User: The target is a bacterial TetR family transcriptional regulator.

Target sequence: MTSSRIPPCGRPAHRGSKLTAENILSGAGKLLQEQGKVPSIRVLAAQLQVDPMAIYYYFRNKQALLEALATALVDDIYQPSAQAPVQQELQRLAESYLHLLYIYSDLLDILLSLDSDGPSGCFRQRYLRIIAPCGLNESRQTAILHLLADALHGHTVAIRRTDYTFEQSRALFQPVLALITELIERPGASLS

Starting binder sequence: MFSSDFSDELLLRLLAYSYIYYMAILERGERRGSDSRRVRRAREQVDFAERIFREIIERRARQ

Structure prediction before any mutation:
């Protein structure tokens, strides 16, 4: 286990006798995918067959639940490895994020509804790990991150007005991703 | 019509994606009467993109 920031409350002794933050988020994510929105705390509690106060033990309000849910969903995108070139690693990261936004169609709207810098820090940290060997200064790393994120989000907004499959969506983004990768991998003439 | 330079077309596409994204943020903020930092930044980005689009259109008209 690489992290234990949100350990389970404990193992259920009986079916439905214990609830964990992880179980609540899993249920909310399923409803988000199936229904396109996260329901009220009371409706979620009914679906999980628990008292609403049991959910309030973990999440103060719906805003806190949505922040935790978005963080957990984004945490499931591609994990960088040392097994492939930067181009392939960046492609896997970007495409896993596009896929996440495609299957959870309302997730981008949830991210826009949050008041904080939000749960997208996971994407940023993985991006930084992938490009670390490329020798870019922090200002350039940040500028390219913003360009990539804006492009991924804008593409998502544009595609949801269509009936394209994910494969078609991914293919349409590929030339943009190739350009951004060139900005990262350029030999050091403009970097040095 | 854009230049046949592959780089120019992709740069314009990147600007368009940014515009689309920040327009979505701006429209949501305006519906709710919000003047958050995110909404203010979105307004700036939309204004910038619109200026660039207009400059491109005007340059092509002046050929």
């Amino acid at each position: 286990m690489t992290s234990s920031r949100i350990p389970p409350c404990g193992r259920p002794a009986h079916r439905g006798s214990k609830l964990t933050a992880e179980n609540i988020l899993s249920g909310a994510g399923k409803l988000l995918q199936e229904q396109g929105k996260v329901p009220s705390i009371r409706v979620l509690a009914a679906q999980l067959q628990v008292d609403p106060m049991a959910i309030y033990y973990y999440f103060r309000n719906k805003q806190a639940l949505l922040e935790a849910l978005a963080t957990a969903l984004v945490d499931d995108i591609y994990q960088p490895s040392a097994q492939a070139p930067v181009q392939q690693e960046l492609q896997r990261l970007a495409e896993s994020y596009l896929h996440l936004l495609y299957i959870y169609s309302d997730l981008l709207d949830i991210l826009l509804s949050l008041d904080s810098d939000g749960p997208s820090g996971c994407f940023r940290q993985r991006y930084l790990r992938i490009i670390a060997p490329c020798g870019l200064n922090e200002s350039r790393q940040t500028a390219i991150l913003h360009l990539l994120a804006d492009a991924l989000h804008g593409h998502t907004v544009a595609i949801r007005r269509t009936d394209y499959t994910f494969e078609q969506s991914r293919a349409l983004f590929q030339p943009v991703l190739a350009l951004i990768t060139e900005l990262i991998e350029r030999p050091g003439a403009s970097l040095s | 019509m854009f230049s046949s330079d592959f780089s120019d077309e992709l740069l314009l596409r990147l600007l368009a994606y940014s515009y689309i994204y920040y327009m979505a943020i701006l429209e949501r903020g305006e519906r709710r009467g919000s003047d958050s930092r995110r909404v203010r930044r979105a307004r700036e980005q939309v204004d910038f993109a619109e200026r660039i689009f207009r400059e491109i259109i005007e340059r092509r008209a002046r050929q």

Expert: All structures and binding effects discussed here are computed, not measured.

User: Binder S18 only grazes target D150. What does S18->L do?

Expert: Predicted affinity rises sharply, and this mutant becomes the running best. L18 packs against target L147, D150 and A151, probably filling nonpolar space that the small, polar serine leaves open.

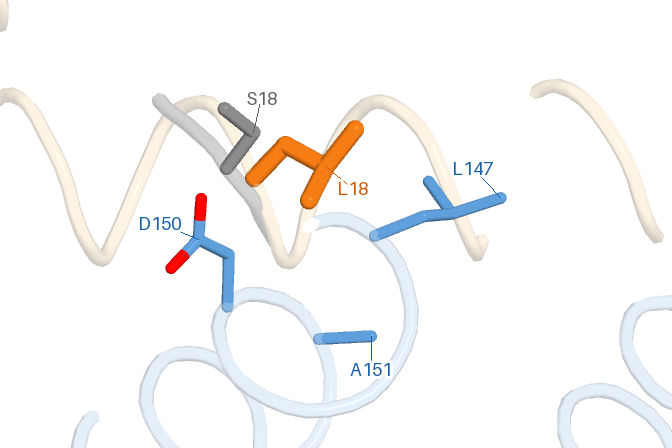
S18->L beside target L147, D150 and A151, with old side chains gray, new ones orange and target residues blue. These views use one predicted model apiece and draw its polar contacts as dashes; the text follows the consensus of the predictions, so the two can differ.

User: Binder L11 now rests on target L191. How about L11->I?

Expert: The ranking is essentially unchanged, so L11 stays. Isoleucine loses L191 and just brushes target L179, suggesting that this contact matters little by itself.

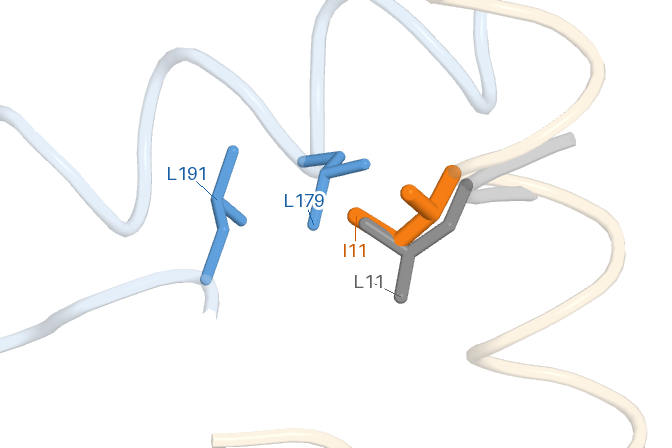
L11->I with target L179 and L191.

User: What about S7->V/L10->A/Y21->Q? S7 has no stable contact, L10 touches target P175, and Y21 lies against target L112, D150 and H153, hydrogen-bonding to H153.

Expert: This mutant ranks far worse and has no reliably predicted pose. Losing the broad aromatic ring is a plausible cause, though the substitutions are not separated.

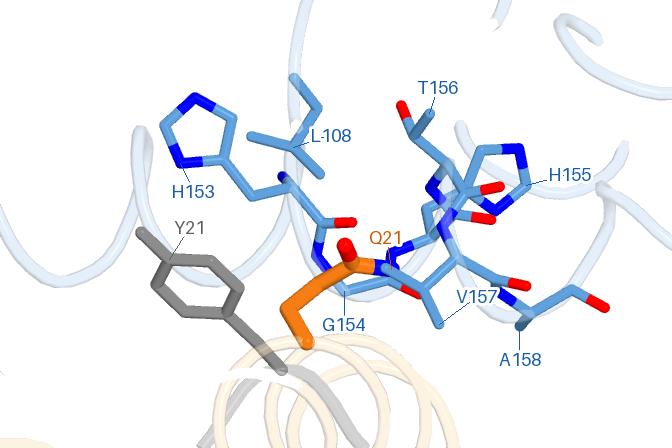
Y21->Q overlaid on the earlier pose, near target L108 and H153 through A158.

User: And R13->Q/A24->V/S34->T? R13 hydrogen-bonds to the target's L172 backbone and touches V176, A24 meets target V157, and S34 sits in a loop without lasting contact.

Expert: The set is predicted to improve binding and becomes the running best. Q13 preserves both interactions, V24 still meets V157, and T34 stays free. Binder R28 gains a salt bridge to target D109. Valine may cover V157 better, but no single substitution can be credited.

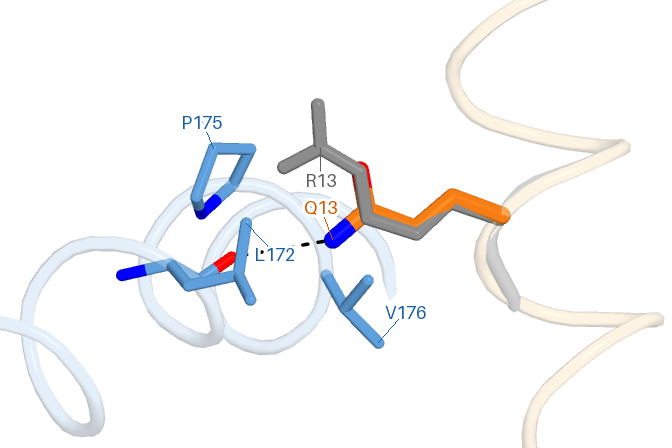
R13->Q with target L172, P175 and V176.

User: What happens with L10->V/L14->W/Y17->S? L10 contacts target P175, V176 and L179, and L14 contacts L147, V176 and L179. Y17 covers G154, H155, A158, F173 and V176, hydrogen-bonding to H155.

Expert: Predicted affinity falls. V10 loses V176, W14 adds target L191, and S17 reaches only A151 and G154. The extra bulk at 14 probably cannot make up for the missing tyrosine ring.

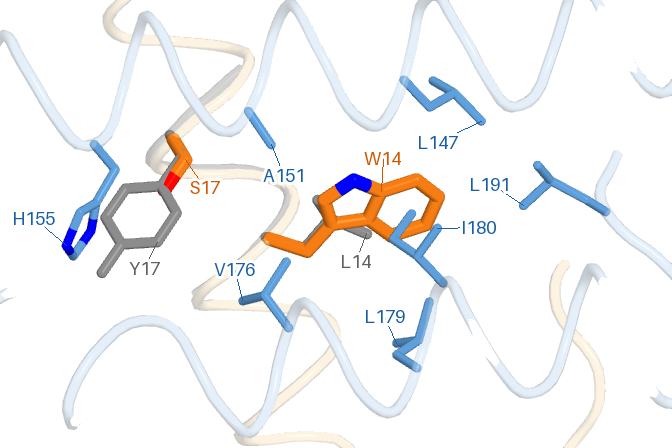
Y17->S/L14->W with target residues including A151, H155, V176 and L191.

User: How does L10->K/I20->K/V46->L fare? L10 lies on target P175, V176 and L179, I20 touches target V157, and V46 has no regular partner.

Expert: It ranks better and takes over as the running best. K10 retains P175 and L179, K20 spans G154, V157 and A158, and L46 stays off the target. Binder Y17 gains a hydrogen bond to the target's L172 backbone. Lysine may suit these sites because its carbon chain can pack while its charge stays in water, though the individual contributions are unknown.

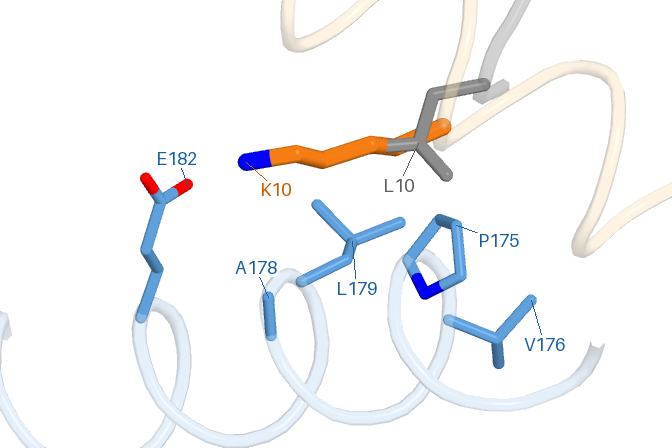
L10->K with target P175, V176, A178, L179 and E182.

User: Consider Y17->V/R37->M/R41->G. Besides that backbone bond, Y17 touches target A151, G154, H155, A158, F173 and V176. R37 has no stable contact, and R41 leans on target H146.

Expert: These are expected to hurt badly. V17 keeps only A151, G154 and H155, neither M37 nor G41 engages the target, and binder Q13 loses its hydrogen bond. Valine is probably too short to replace tyrosine, and glycine may also weaken the binder's second helix.

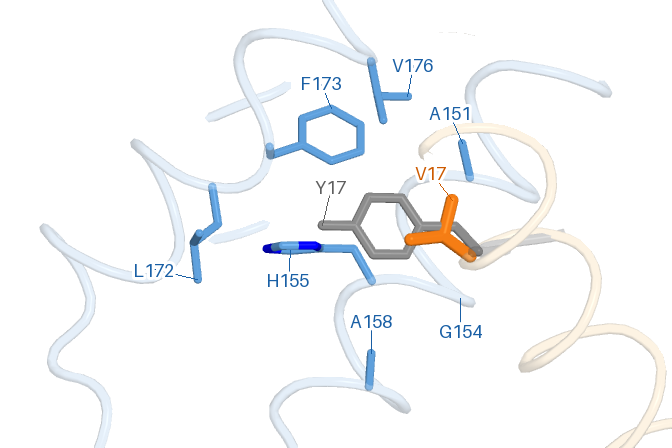
Y17->V with target residues including G154, H155, L172 and F173.

User: What about D8->E/K10->Q/L11->I? D8 has no lasting contact, K10 touches target P175 and L179, and L11 touches L179 and L191.

Expert: The mutant ranks worse. E8 stays free, Q10 hydrogen-bonds to the P175 backbone but loses L179, and I11 only skims L179. L11->I alone was about neutral earlier, so reduced packing at 10, or the combination, may be responsible.

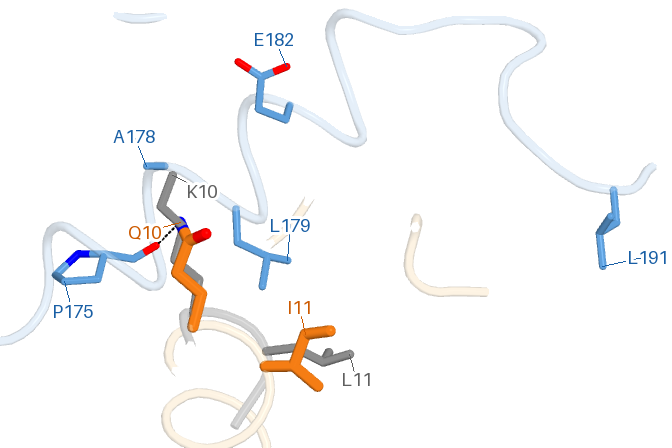
K10->Q/L11->I with target P175, A178, L179, E182 and L191.

User: And K10->R/R28->L/E55->Q? K10 rests on target P175 and L179, R28 rests on L112, and E55 grazes S192.

Expert: Predicted affinity holds about level, and the running best stands. R10 keeps both contacts and adds a salt bridge to target E182, L28 still meets L112, and Q55 packs against S192. Exposed salt bridges often yield little, and binder Y17 loses its backbone bond, which may offset any gain.

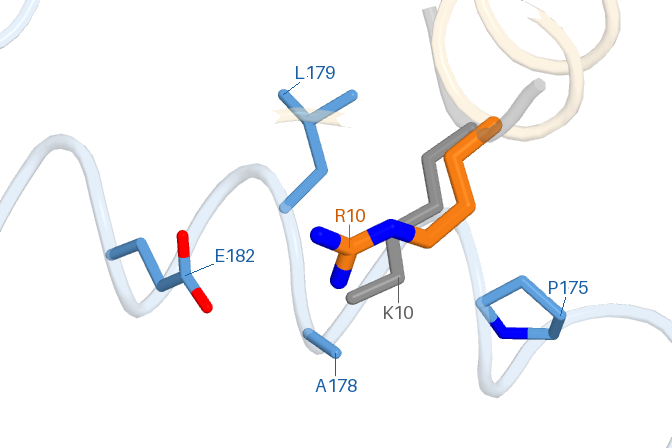
K10->R with target P175, A178, L179 and E182.

User: What does K10->I/K20->A/L26->T do? K10 touches target P175 and L179, K20 covers G154, V157 and A158, and L26 has no steady partner there.

Expert: It is predicted to impair binding severely. I10 adds V176 and T26 stays off the target, while A20 hardly reaches G154 and V157. Lost coverage at 20 is a likely contributor, and threonine at 26 could also destabilize the helix.

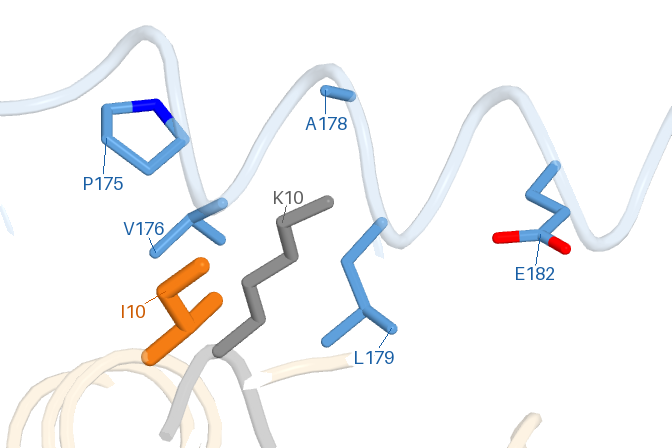
K10->I with target P175, V176, A178, L179 and E182.

User: How about L11->Y/L18->A/Y21->W? L11 contacts target L179 and L191, and L18 contacts D150 and A151. Y21 contacts L112, D150 and H153, hydrogen-bonding to H153.

Expert: Predicted affinity drops, and the pose shifts. Y11 trades L179 for L147, A18 keeps only D150, and W21 adds L108 but loses the hydrogen bond. Shrinking 18 while enlarging the other two may spoil the helix's fit.

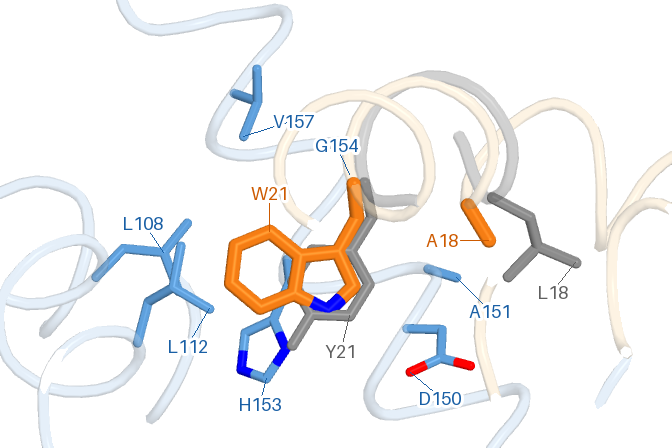
Y21->W/L18->A with target residues including L108, D150, A151 and H153.

User: Binder D5 has no persistent contact. What does D5->S do?

Expert: It ranks about the same, so D5 remains. S5 hydrogen-bonds to target R186, but a peripheral bond probably gains little over bonding to water.

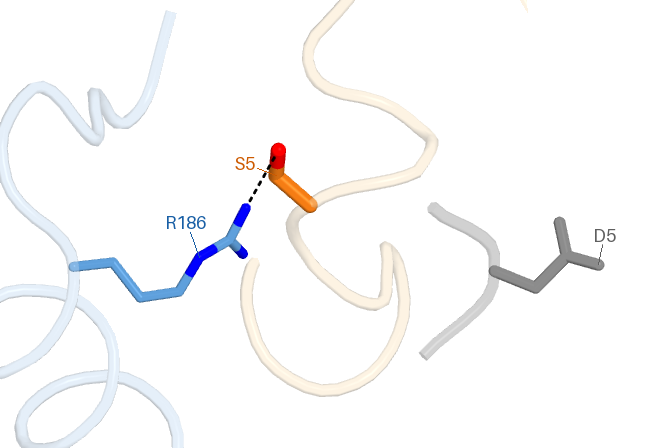
D5->S near target R186, with the old binder overlaid on the new pose.

User: What about L14->H/L18->S/R37->L? L14 lies on target V176 and L179, L18 lies on D150 and A151, and R37 has no stable contact.

Expert: Predicted affinity falls steeply, and no dependable pose emerges. Two leucines facing largely nonpolar surface become polar, which likely strips away central packing. That agrees with the earlier gain from S18->L alone.

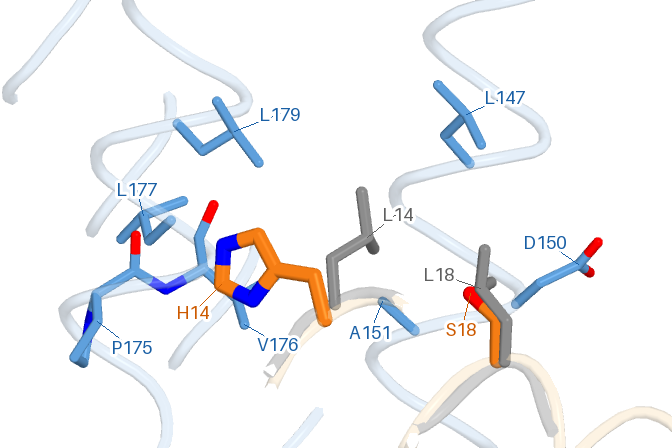
L14->H/L18->S overlaid on the earlier pose, near target residues including L147, A151, V176 and L179.

User: And K10->V/R41->S/E55->T? K10 meets target P175 and L179, R41 meets H146, and E55 brushes S192.

Expert: The combination is expected to hurt. V10 adds V176, but S41 and T55 sit clear of the target, and binder L14 loses L179. The lost contacts may matter, as may the lower helix propensity of all three new residues.

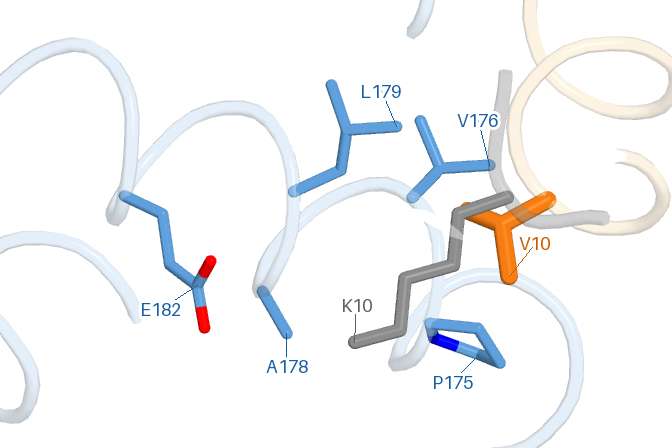
K10->V with target P175, V176, A178, L179 and E182.

User: How does K20->T/Y21->Q/R28->N fare? K20 covers target G154, V157 and A158, Y21 packs against L112, D150 and H153 with a hydrogen bond to H153, and R28 touches L112.

Expert: It ranks much worse, with no trustworthy pose. Both mutants containing Y21->Q behave this way, pointing to the ring's importance, although neither isolates it.

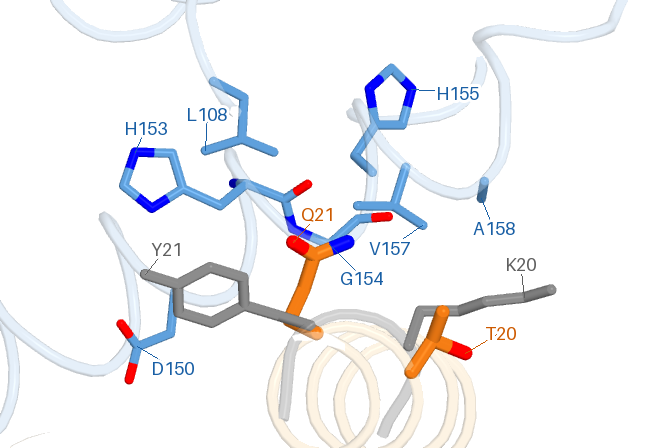
K20->T/Y21->Q overlaid on the earlier pose, near target residues including D150, H153, G154 and V157.

User: Which design is best overall?

Expert: The one carrying L10->K/R13->Q/S18->L/I20->K/A24->V/S34->T/V46->L. It ranks far better than the start, and its interface is confidently predicted.

Its sequence is: MFSSDFSDEKLLQLLAYLYKYYMVILERGERRGTDSRRVRRAREQLDFAERIFREIIERRARQ

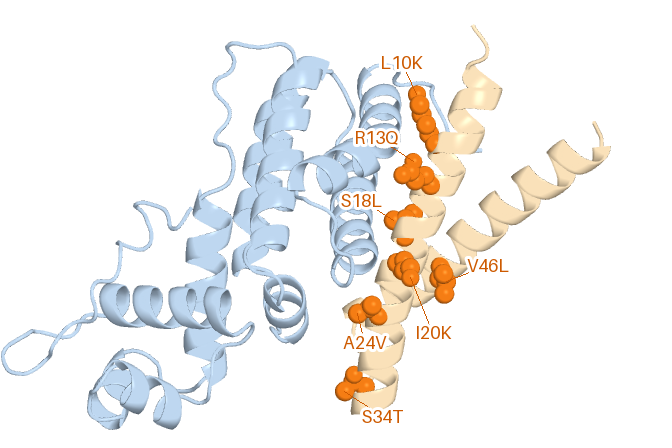
The final complex, with the target pale blue, the binder pale orange and side chains that differ from the start as orange spheres.

User: What does this target want from a binder?

Expert: The predictions favor a helix laid across the target's H146 to A158 and L172 to L179 stretches. The clearest preference is for leucine over serine at binder position 18, against target D150 and A151. Evidence from combined substitutions supports nonpolar L14 on target V176 and L179, and tyrosines that both pack and hydrogen-bond: Y17 across G154, H155 and F173, and Y21 against L112 and H153. Binder Y22 also hydrogen-bonds to target D150, but is never varied.

Around that core, the predictions favor lysine or arginine at binder position 10 over target P175 and L179, glutamine at 13 bonding to the L172 backbone, and K20 and V24 covering V157. Arginine at 41 may help by reaching target H146. They argue against shrinking 17, 18, 20 or 21, putting small or strongly polar side chains in the core, and relying on extra polar contacts at the rim.